# Mutating a nanobody against the FKBP-type domain of trigger factor

The starting design is a nanobody that sits, mainly through its CDR3 loop, on the FKBP-type prolyl isomerase domain of Pseudomonas fluorescens trigger factor. All structures and binding outcomes here are computed predictions, not laboratory measurements.

Target: EDQLNIDFVGKVDGEAFAGGSAKGTQLVLGSNRMIPGFEDGLVGAKAGEERVLNLEFPADYQNLDLAGKAAEFTVTVNSVSEPKLP

Starting nanobody: QVQLVESGGGLVQPGGSLRLSCVASGFTFDSDYDIYMGWFRQAPGKEREGLSLISTNGGEYTSYSDSVKGRFTISRDNAKNTVYLQMNSLKPEDTAVYYCVAFDARSISPPGYWGQGTQVTVSS

Predicted complex (target, then binder):
Amino acid sequence: EDQLNIDFVGKVDGEAFAGGSAKGTQLVLGSNRMIPGFEDGLVGAKAGEERVLNLEFPADYQNLDLAGKAAEFTVTVNSVSEPKLP
Amino acid sequence: QVQLVESGGGLVQPGGSLRLSCVASGFTFDSDYDIYMGWFRQAPGKEREGLSLISTNGGEYTSYSDSVKGRFTISRDNAKNTVYLQMNSLKPEDTAVYYCVAFDARSISPPGYWGQGTQVTVSS
């Protein structure tokens, strides 16, 4: 499965929120590390691509300030690589 | 290796108080990370609901759900890797299993680490 390095900016109600933006985040697609829909929205992405994802945090999301809220993420894919052999 | 262990649950009368503790082990706080800890609860047949969260970095950020604001207070002791939930003015509707959670707030990502839960019962 692909490993991505991404930057992203997330907004709730048009405002950036704590933990919603990052640069240089490593993400293995299929690892289920991001909220539902985030990884799915990046399937097939190429280096240099920007995607806008409109997602919803689960009602039981671990960050109470975000649980149940809709968010818009602008994601920049910096690199795509294959996972290292196990 | 990451473990969260809750304690302090039990049976209490309406209007009473309990203080829950959550001791974290298996990771260390780092100034480059925004690790938050918090409390959820789940009554039988219901979804887990978030109650409170607290930053564990140098900031003093806390947050509360409307259902507990004014009655519950979250606090921390970083030297002990421990977060507390002081629960006052307890009501029968507060009866639930209470879970501690820890997560990396700099990422919207991975499922947090969760404790096994401690039962709180508010009953006459």

Numbering runs sequentially along each chain, not by an antibody scheme. In CDR3, Ile108 occupies a hydrophobic pocket formed by target Phe8, Met34, Phe38, Phe57 and Phe73. Ser109 lies against target Arg33 and Met34, and Phe103 against target Gln62 and Asn63. CDR2 and the framework cover the target loop from Asp60 to Asp65, with binder Tyr61 and Ser63 hydrogen-bonding to Asp65. The target has its own Tyr61, beside the pocket.

Variant 1. When arginine 106 to serine, proline 110 to leucine and proline 111 to aspartate are introduced into CDR3, predicted binding improves. Leu110 trades proline's hydrogen bond to target Gln62 for backbone pairing with Arg33, plausibly using the amide hydrogen that proline lacks, and rests against Arg33, Met34, Ile35 and Tyr61. Asp111 turns a glancing contact into a salt bridge with target Arg33, while position 106 stays peripheral. The three are carried forward together as the working design.

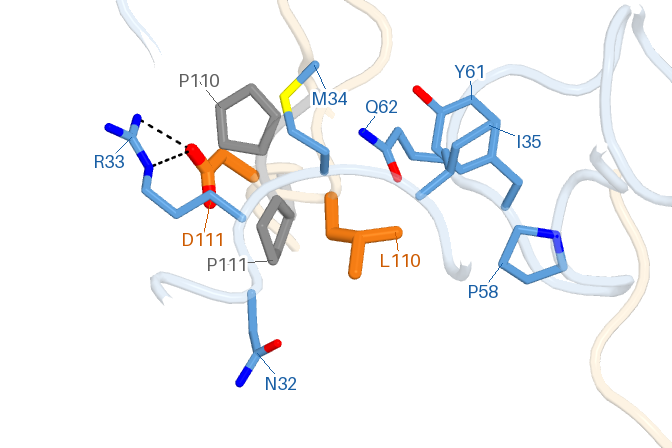
Proline 110 to leucine and proline 111 to aspartate, old side chains gray and new orange, with target residues including Arg33, Met34 and Tyr61 blue. Throughout, dashed lines are the polar contacts of just the one model drawn; some don't hold up in repeat predictions, and the text doesn't count them.

Variant 2. Binding after leucine 53 to phenylalanine and tyrosine 61 to tryptophan in CDR2, with aspartate 111 to leucine, is predicted to be far weaker. No reliable pose emerges. Leucine cannot keep the salt bridge to target Arg33, and the larger rings may disturb the contacts with Leu64 and Asp65.

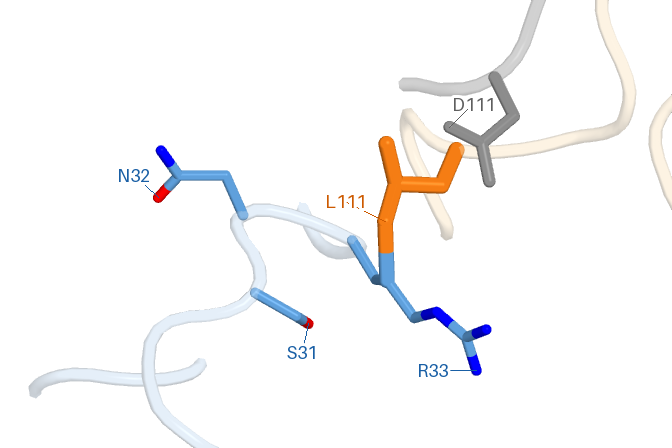
Aspartate 111 to leucine beside target Ser31, Asn32 and Arg33.

Variant 3. Phenylalanine 103 to histidine with isoleucine 108 to threonine is expected to strongly disfavor complex formation. The nanobody can no longer be placed with confidence. Both side chains become more polar, which probably costs packing against target Gln62 and Asn63 and within the phenylalanine-lined pocket.

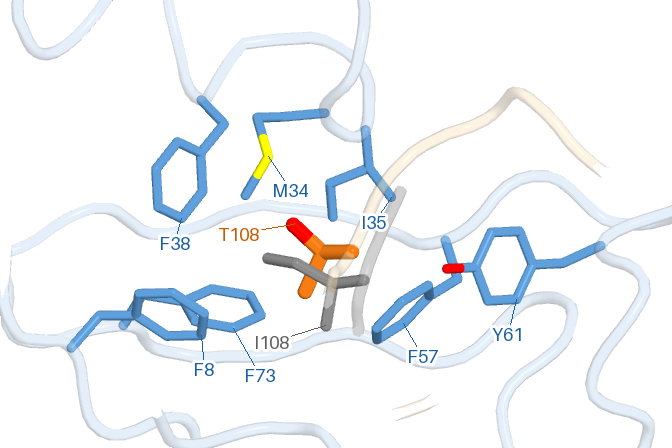
Isoleucine 108 to threonine among target Phe8, Met34, Phe38, Phe57 and Phe73.

Variant 4. Valine 101 to glutamate, serine 106 to leucine, serine 109 to isoleucine and aspartate 111 to tryptophan, when placed in the working design, shift predicted binding sharply for the worse. The pose is uncertain, so the cause is too. Val101 lay against target Gln62, Ser109 hydrogen-bonded to target Tyr61 and Gln62, and Asp111 paired with Arg33; added charge and bulk may upset all three.

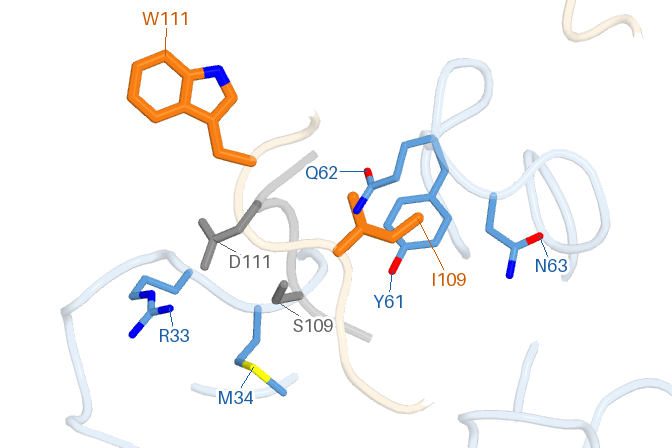
Aspartate 111 to tryptophan and serine 109 to isoleucine, overlaid on the earlier pose near target Arg33, Tyr61 and Gln62.

Variant 5. According to the prediction, the variant with valine 101 to isoleucine and isoleucine 108 to arginine binds far worse than the working design. It finds no convincing pose. The change beside target Gln62 is conservative, so the likelier culprit is a charged arginine where isoleucine filled the nonpolar pocket.

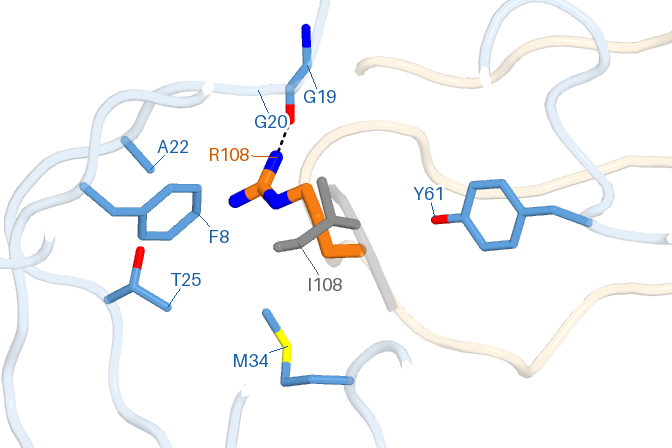
Isoleucine 108 to arginine with target Phe8, Met34 and Tyr61.

Variant 6. When tyrosine 61 to phenylalanine, isoleucine 108 to leucine and glycine 112 to tyrosine are introduced, modelled binding is greatly weakened. Phenylalanine lacks the hydroxyl for bonding to target Asp65, leucine reshapes the group filling the pocket, and tyrosine adds bulk where glycine just reached target Gln62. Without a dependable pose, any of these could be responsible.

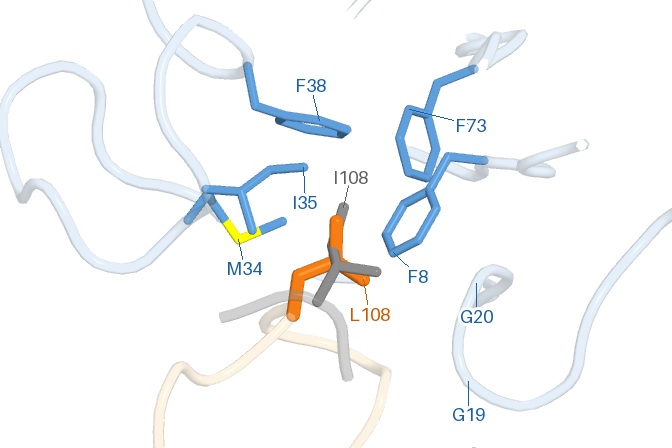
Isoleucine 108 to leucine among target Phe8, Met34, Phe38 and Phe73.

Variant 7. Binding after serine 106 to aspartate and serine 107 to threonine is predicted to be about the same. Old and new residues alike only graze target Gly19, with position 107 also brushing target Tyr61. This edge of CDR3 seems to tolerate small polar substitutions, and neither is kept.

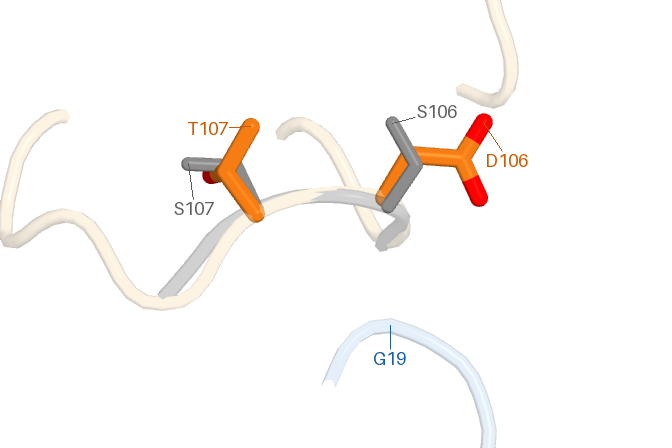
Serine 106 to aspartate and serine 107 to threonine near target Gly19.

Variant 8. Combining leucine 53 to lysine, tyrosine 61 to alanine and leucine 110 to tyrosine likely leaves modelled complex formation about where it was. Ala61 loses the hydrogen bond to target Asp65, but Lys53 forms a salt bridge there, bonds to Asn63 and still touches Leu64. Tyr110 keeps the backbone pairing with target Arg33, leaves Met34, reaches Pro36 and Pro58, and bonds to Asp60. Gains and losses may cancel, and the working design stands.

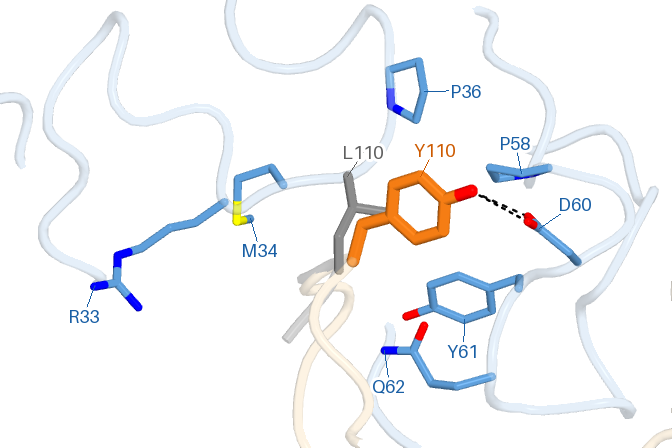
Leucine 110 to tyrosine with target Arg33, Pro36, Pro58 and Asp60.

Variant 9. Phenylalanine 103 to lysine and isoleucine 108 to phenylalanine, placed in the working design, shift computed binding very unfavorably. No trustworthy pose remains. Lysine removes the ring that lay on target Gln62 and Asn63, and phenylalanine, though hydrophobic, may be too large for the pocket.

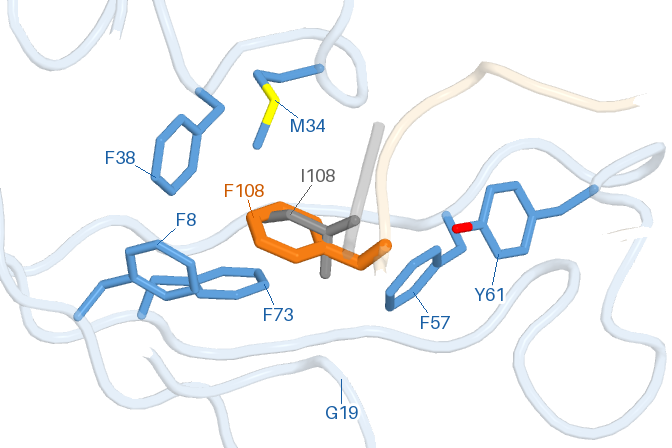
Isoleucine 108 to phenylalanine among target Phe8, Phe38, Phe57 and Phe73.

Variant 10. According to the prediction, the variant with tyrosine 33 to proline and glycine 112 to alanine binds better than the working design. Ala112 rests on target Gln62, which glycine hardly reached. Gln62 also gains a backbone hydrogen bond with binder Asp111 while losing its packing with Trp114. The added methyl is a plausible explanation, although position 33 in CDR1, off the interface throughout, could act indirectly. Both mutations are kept.

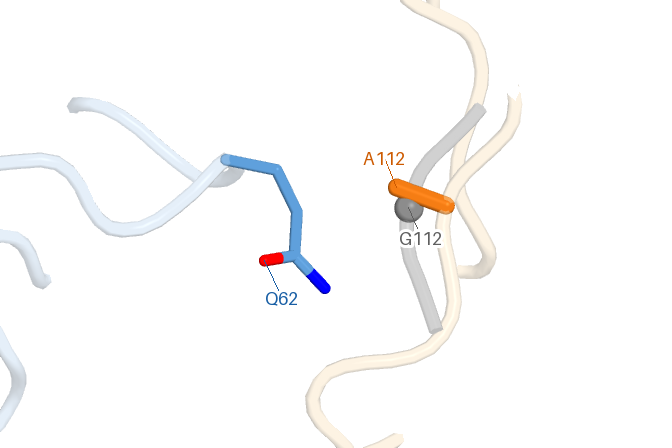
Glycine 112 to alanine beside target Gln62.

Variant 11. When threonine 56 to leucine and asparagine 57 to alanine are introduced, predicted binding is essentially unchanged. Neither CDR2 position makes lasting contact with the target before or after, and the mutations are dropped.

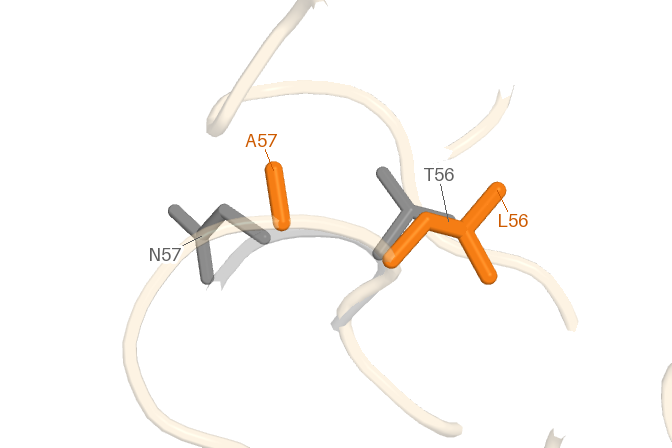
Threonine 56 to leucine and asparagine 57 to alanine, with no target residue near enough to draw.

Variant 12. Binding after leucine 110 to proline and aspartate 111 to proline is predicted to be much weaker. Restoring the original prolines leaves this design without a clear pose. Pro110 cannot donate a backbone hydrogen bond to target Arg33, and Pro111 cannot pair with its charge, which suggests that this pair mattered in the first variant.

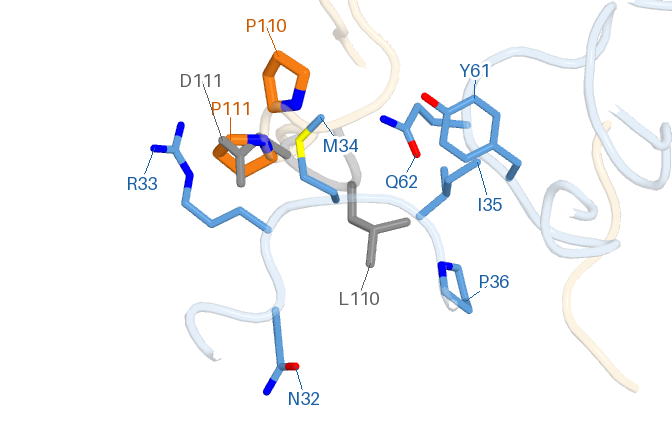
Leucine 110 and aspartate 111 to proline, overlaid on the earlier pose near target Arg33, Met34 and Gln62.

Variant 13. Combining tyrosine 61 to histidine, phenylalanine 103 to tyrosine, serine 107 to isoleucine and isoleucine 108 to leucine is expected to disfavor complex formation. His61 and Tyr103 preserve their predecessors' contacts. Leu108 still occupies the pocket but loses target Phe17 and the backbone pairing with Ile35, while Ile107 loses a backbone hydrogen bond to target Tyr61. The loop probably seats less precisely, even with its hydrophobic character retained.

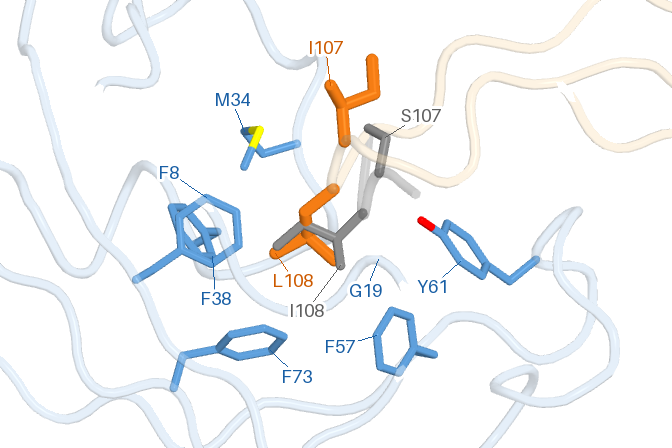
Isoleucine 108 to leucine and serine 107 to isoleucine with target Phe8, Gly19, Met34 and Tyr61.

Variant 14. Aspartate 34 to histidine, tyrosine 36 to arginine, serine 55 to asparagine and serine 106 to phenylalanine, placed in the working design, shift predicted binding favorably. Where serine only skimmed target Gly19, Phe106 lays its ring against Ala18, perhaps extending the nonpolar contact surface. The other three positions, in CDR1 and CDR2, have no persistent target contact either way, though indirect effects are possible. All four are carried forward.

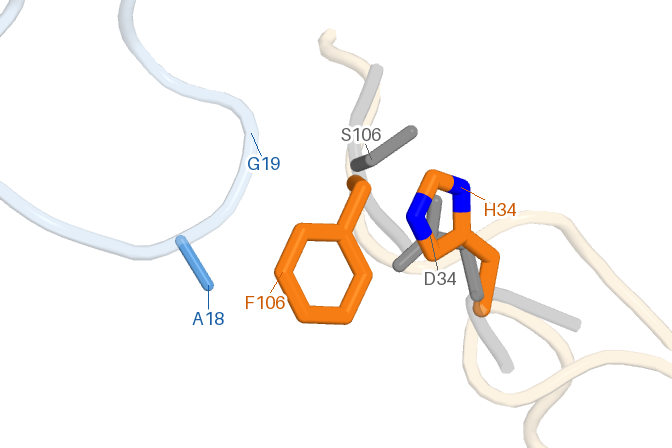
Serine 106 to phenylalanine and aspartate 34 to histidine, with target Ala18 and Gly19.

Variant 15. According to the prediction, the variant with valine 101 to glutamine, alanine 105 to tyrosine and serine 109 to aspartate binds far worse than the working design. Its placement is unresolved. Val101 and Ala105 touched the target only lightly but may have little room to grow, and aspartate may disrupt serine's hydrogen bonds with target Arg33, Tyr61 and Gln62.

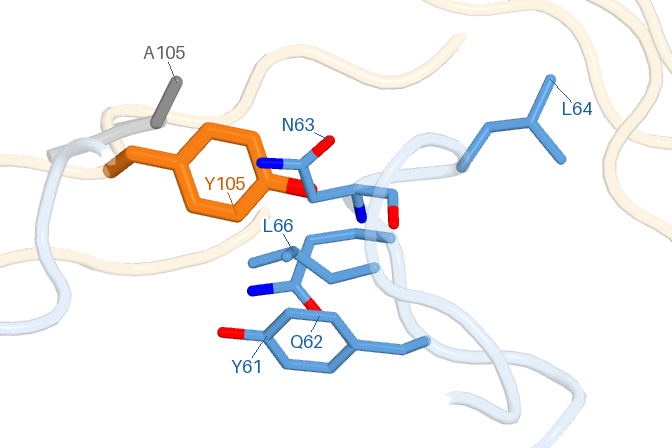
Alanine 105 to tyrosine, overlaid on the earlier pose near target Tyr61, Gln62, Asn63 and Leu64.

Variant 16. When isoleucine 35 to tyrosine, phenylalanine 106 to arginine, leucine 110 to proline and alanine 112 to glycine are introduced, predicted binding is greatly weakened. Binder position 35 stays off the interface. The three reversions give up packing on target Ala18, Ile35, Tyr61 and Gln62, along with the backbone bond to Arg33. Binder Ser107 also loses its hydrogen bond and Ile108 slips from target Phe8 and Phe17, suggesting that the flanking residues help seat it.

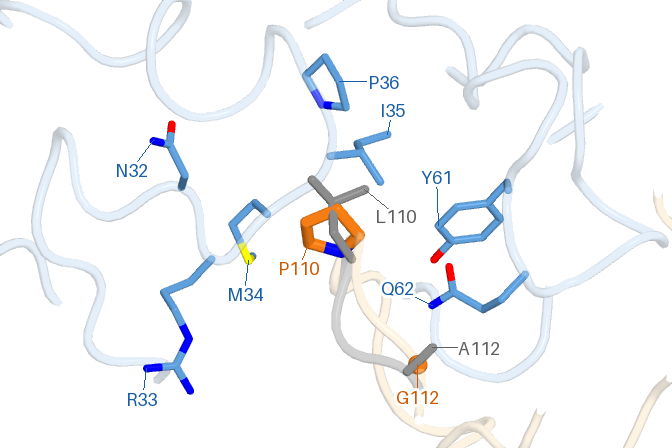
Leucine 110 to proline and alanine 112 to glycine with target Arg33, Met34 and Gln62.

The best design overall is variant 14, which includes the mutations of variants 1 and 10. It is predicted to bind far better than the start, with moderate confidence in the modelled interface.

Final nanobody: QVQLVESGGGLVQPGGSLRLSCVASGFTFDSDPHIRMGWFRQAPGKEREGLSLINTNGGEYTSYSDSVKGRFTISRDNAKNTVYLQMNSLKPEDTAVYYCVAFDAFSISLDAYWGQGTQVTVSS

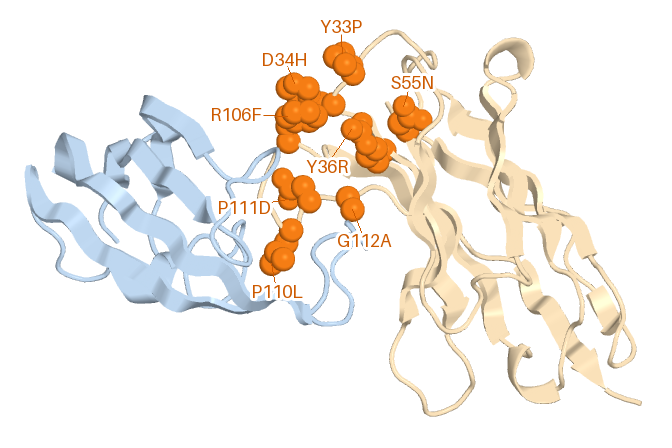
The final complex, target pale blue and nanobody pale orange, with side chains that differ from the start as orange spheres.

Against this target, the predictions favor a CDR3 that places isoleucine 108 in the aromatic pocket and pairs its backbone with target Arg33 and Ile35. Around it they favor serine at 109, a large residue with a free backbone amide at 110, such as leucine or tyrosine, and aspartate at 111 facing target Arg33. Phe103 and a small Ala112 cover target Gln62, Phe106 reaches Ala18, and CDR2 supplies a hydrogen-bond donor or positive charge for target Asp65.

The predictions disfavor prolines at 110 and 111, and every variant that replaces Ile108, Ser109, Asp111, Phe103 or Val101 fares worse. Because the mutations always come in groups, each single-position preference remains an inference.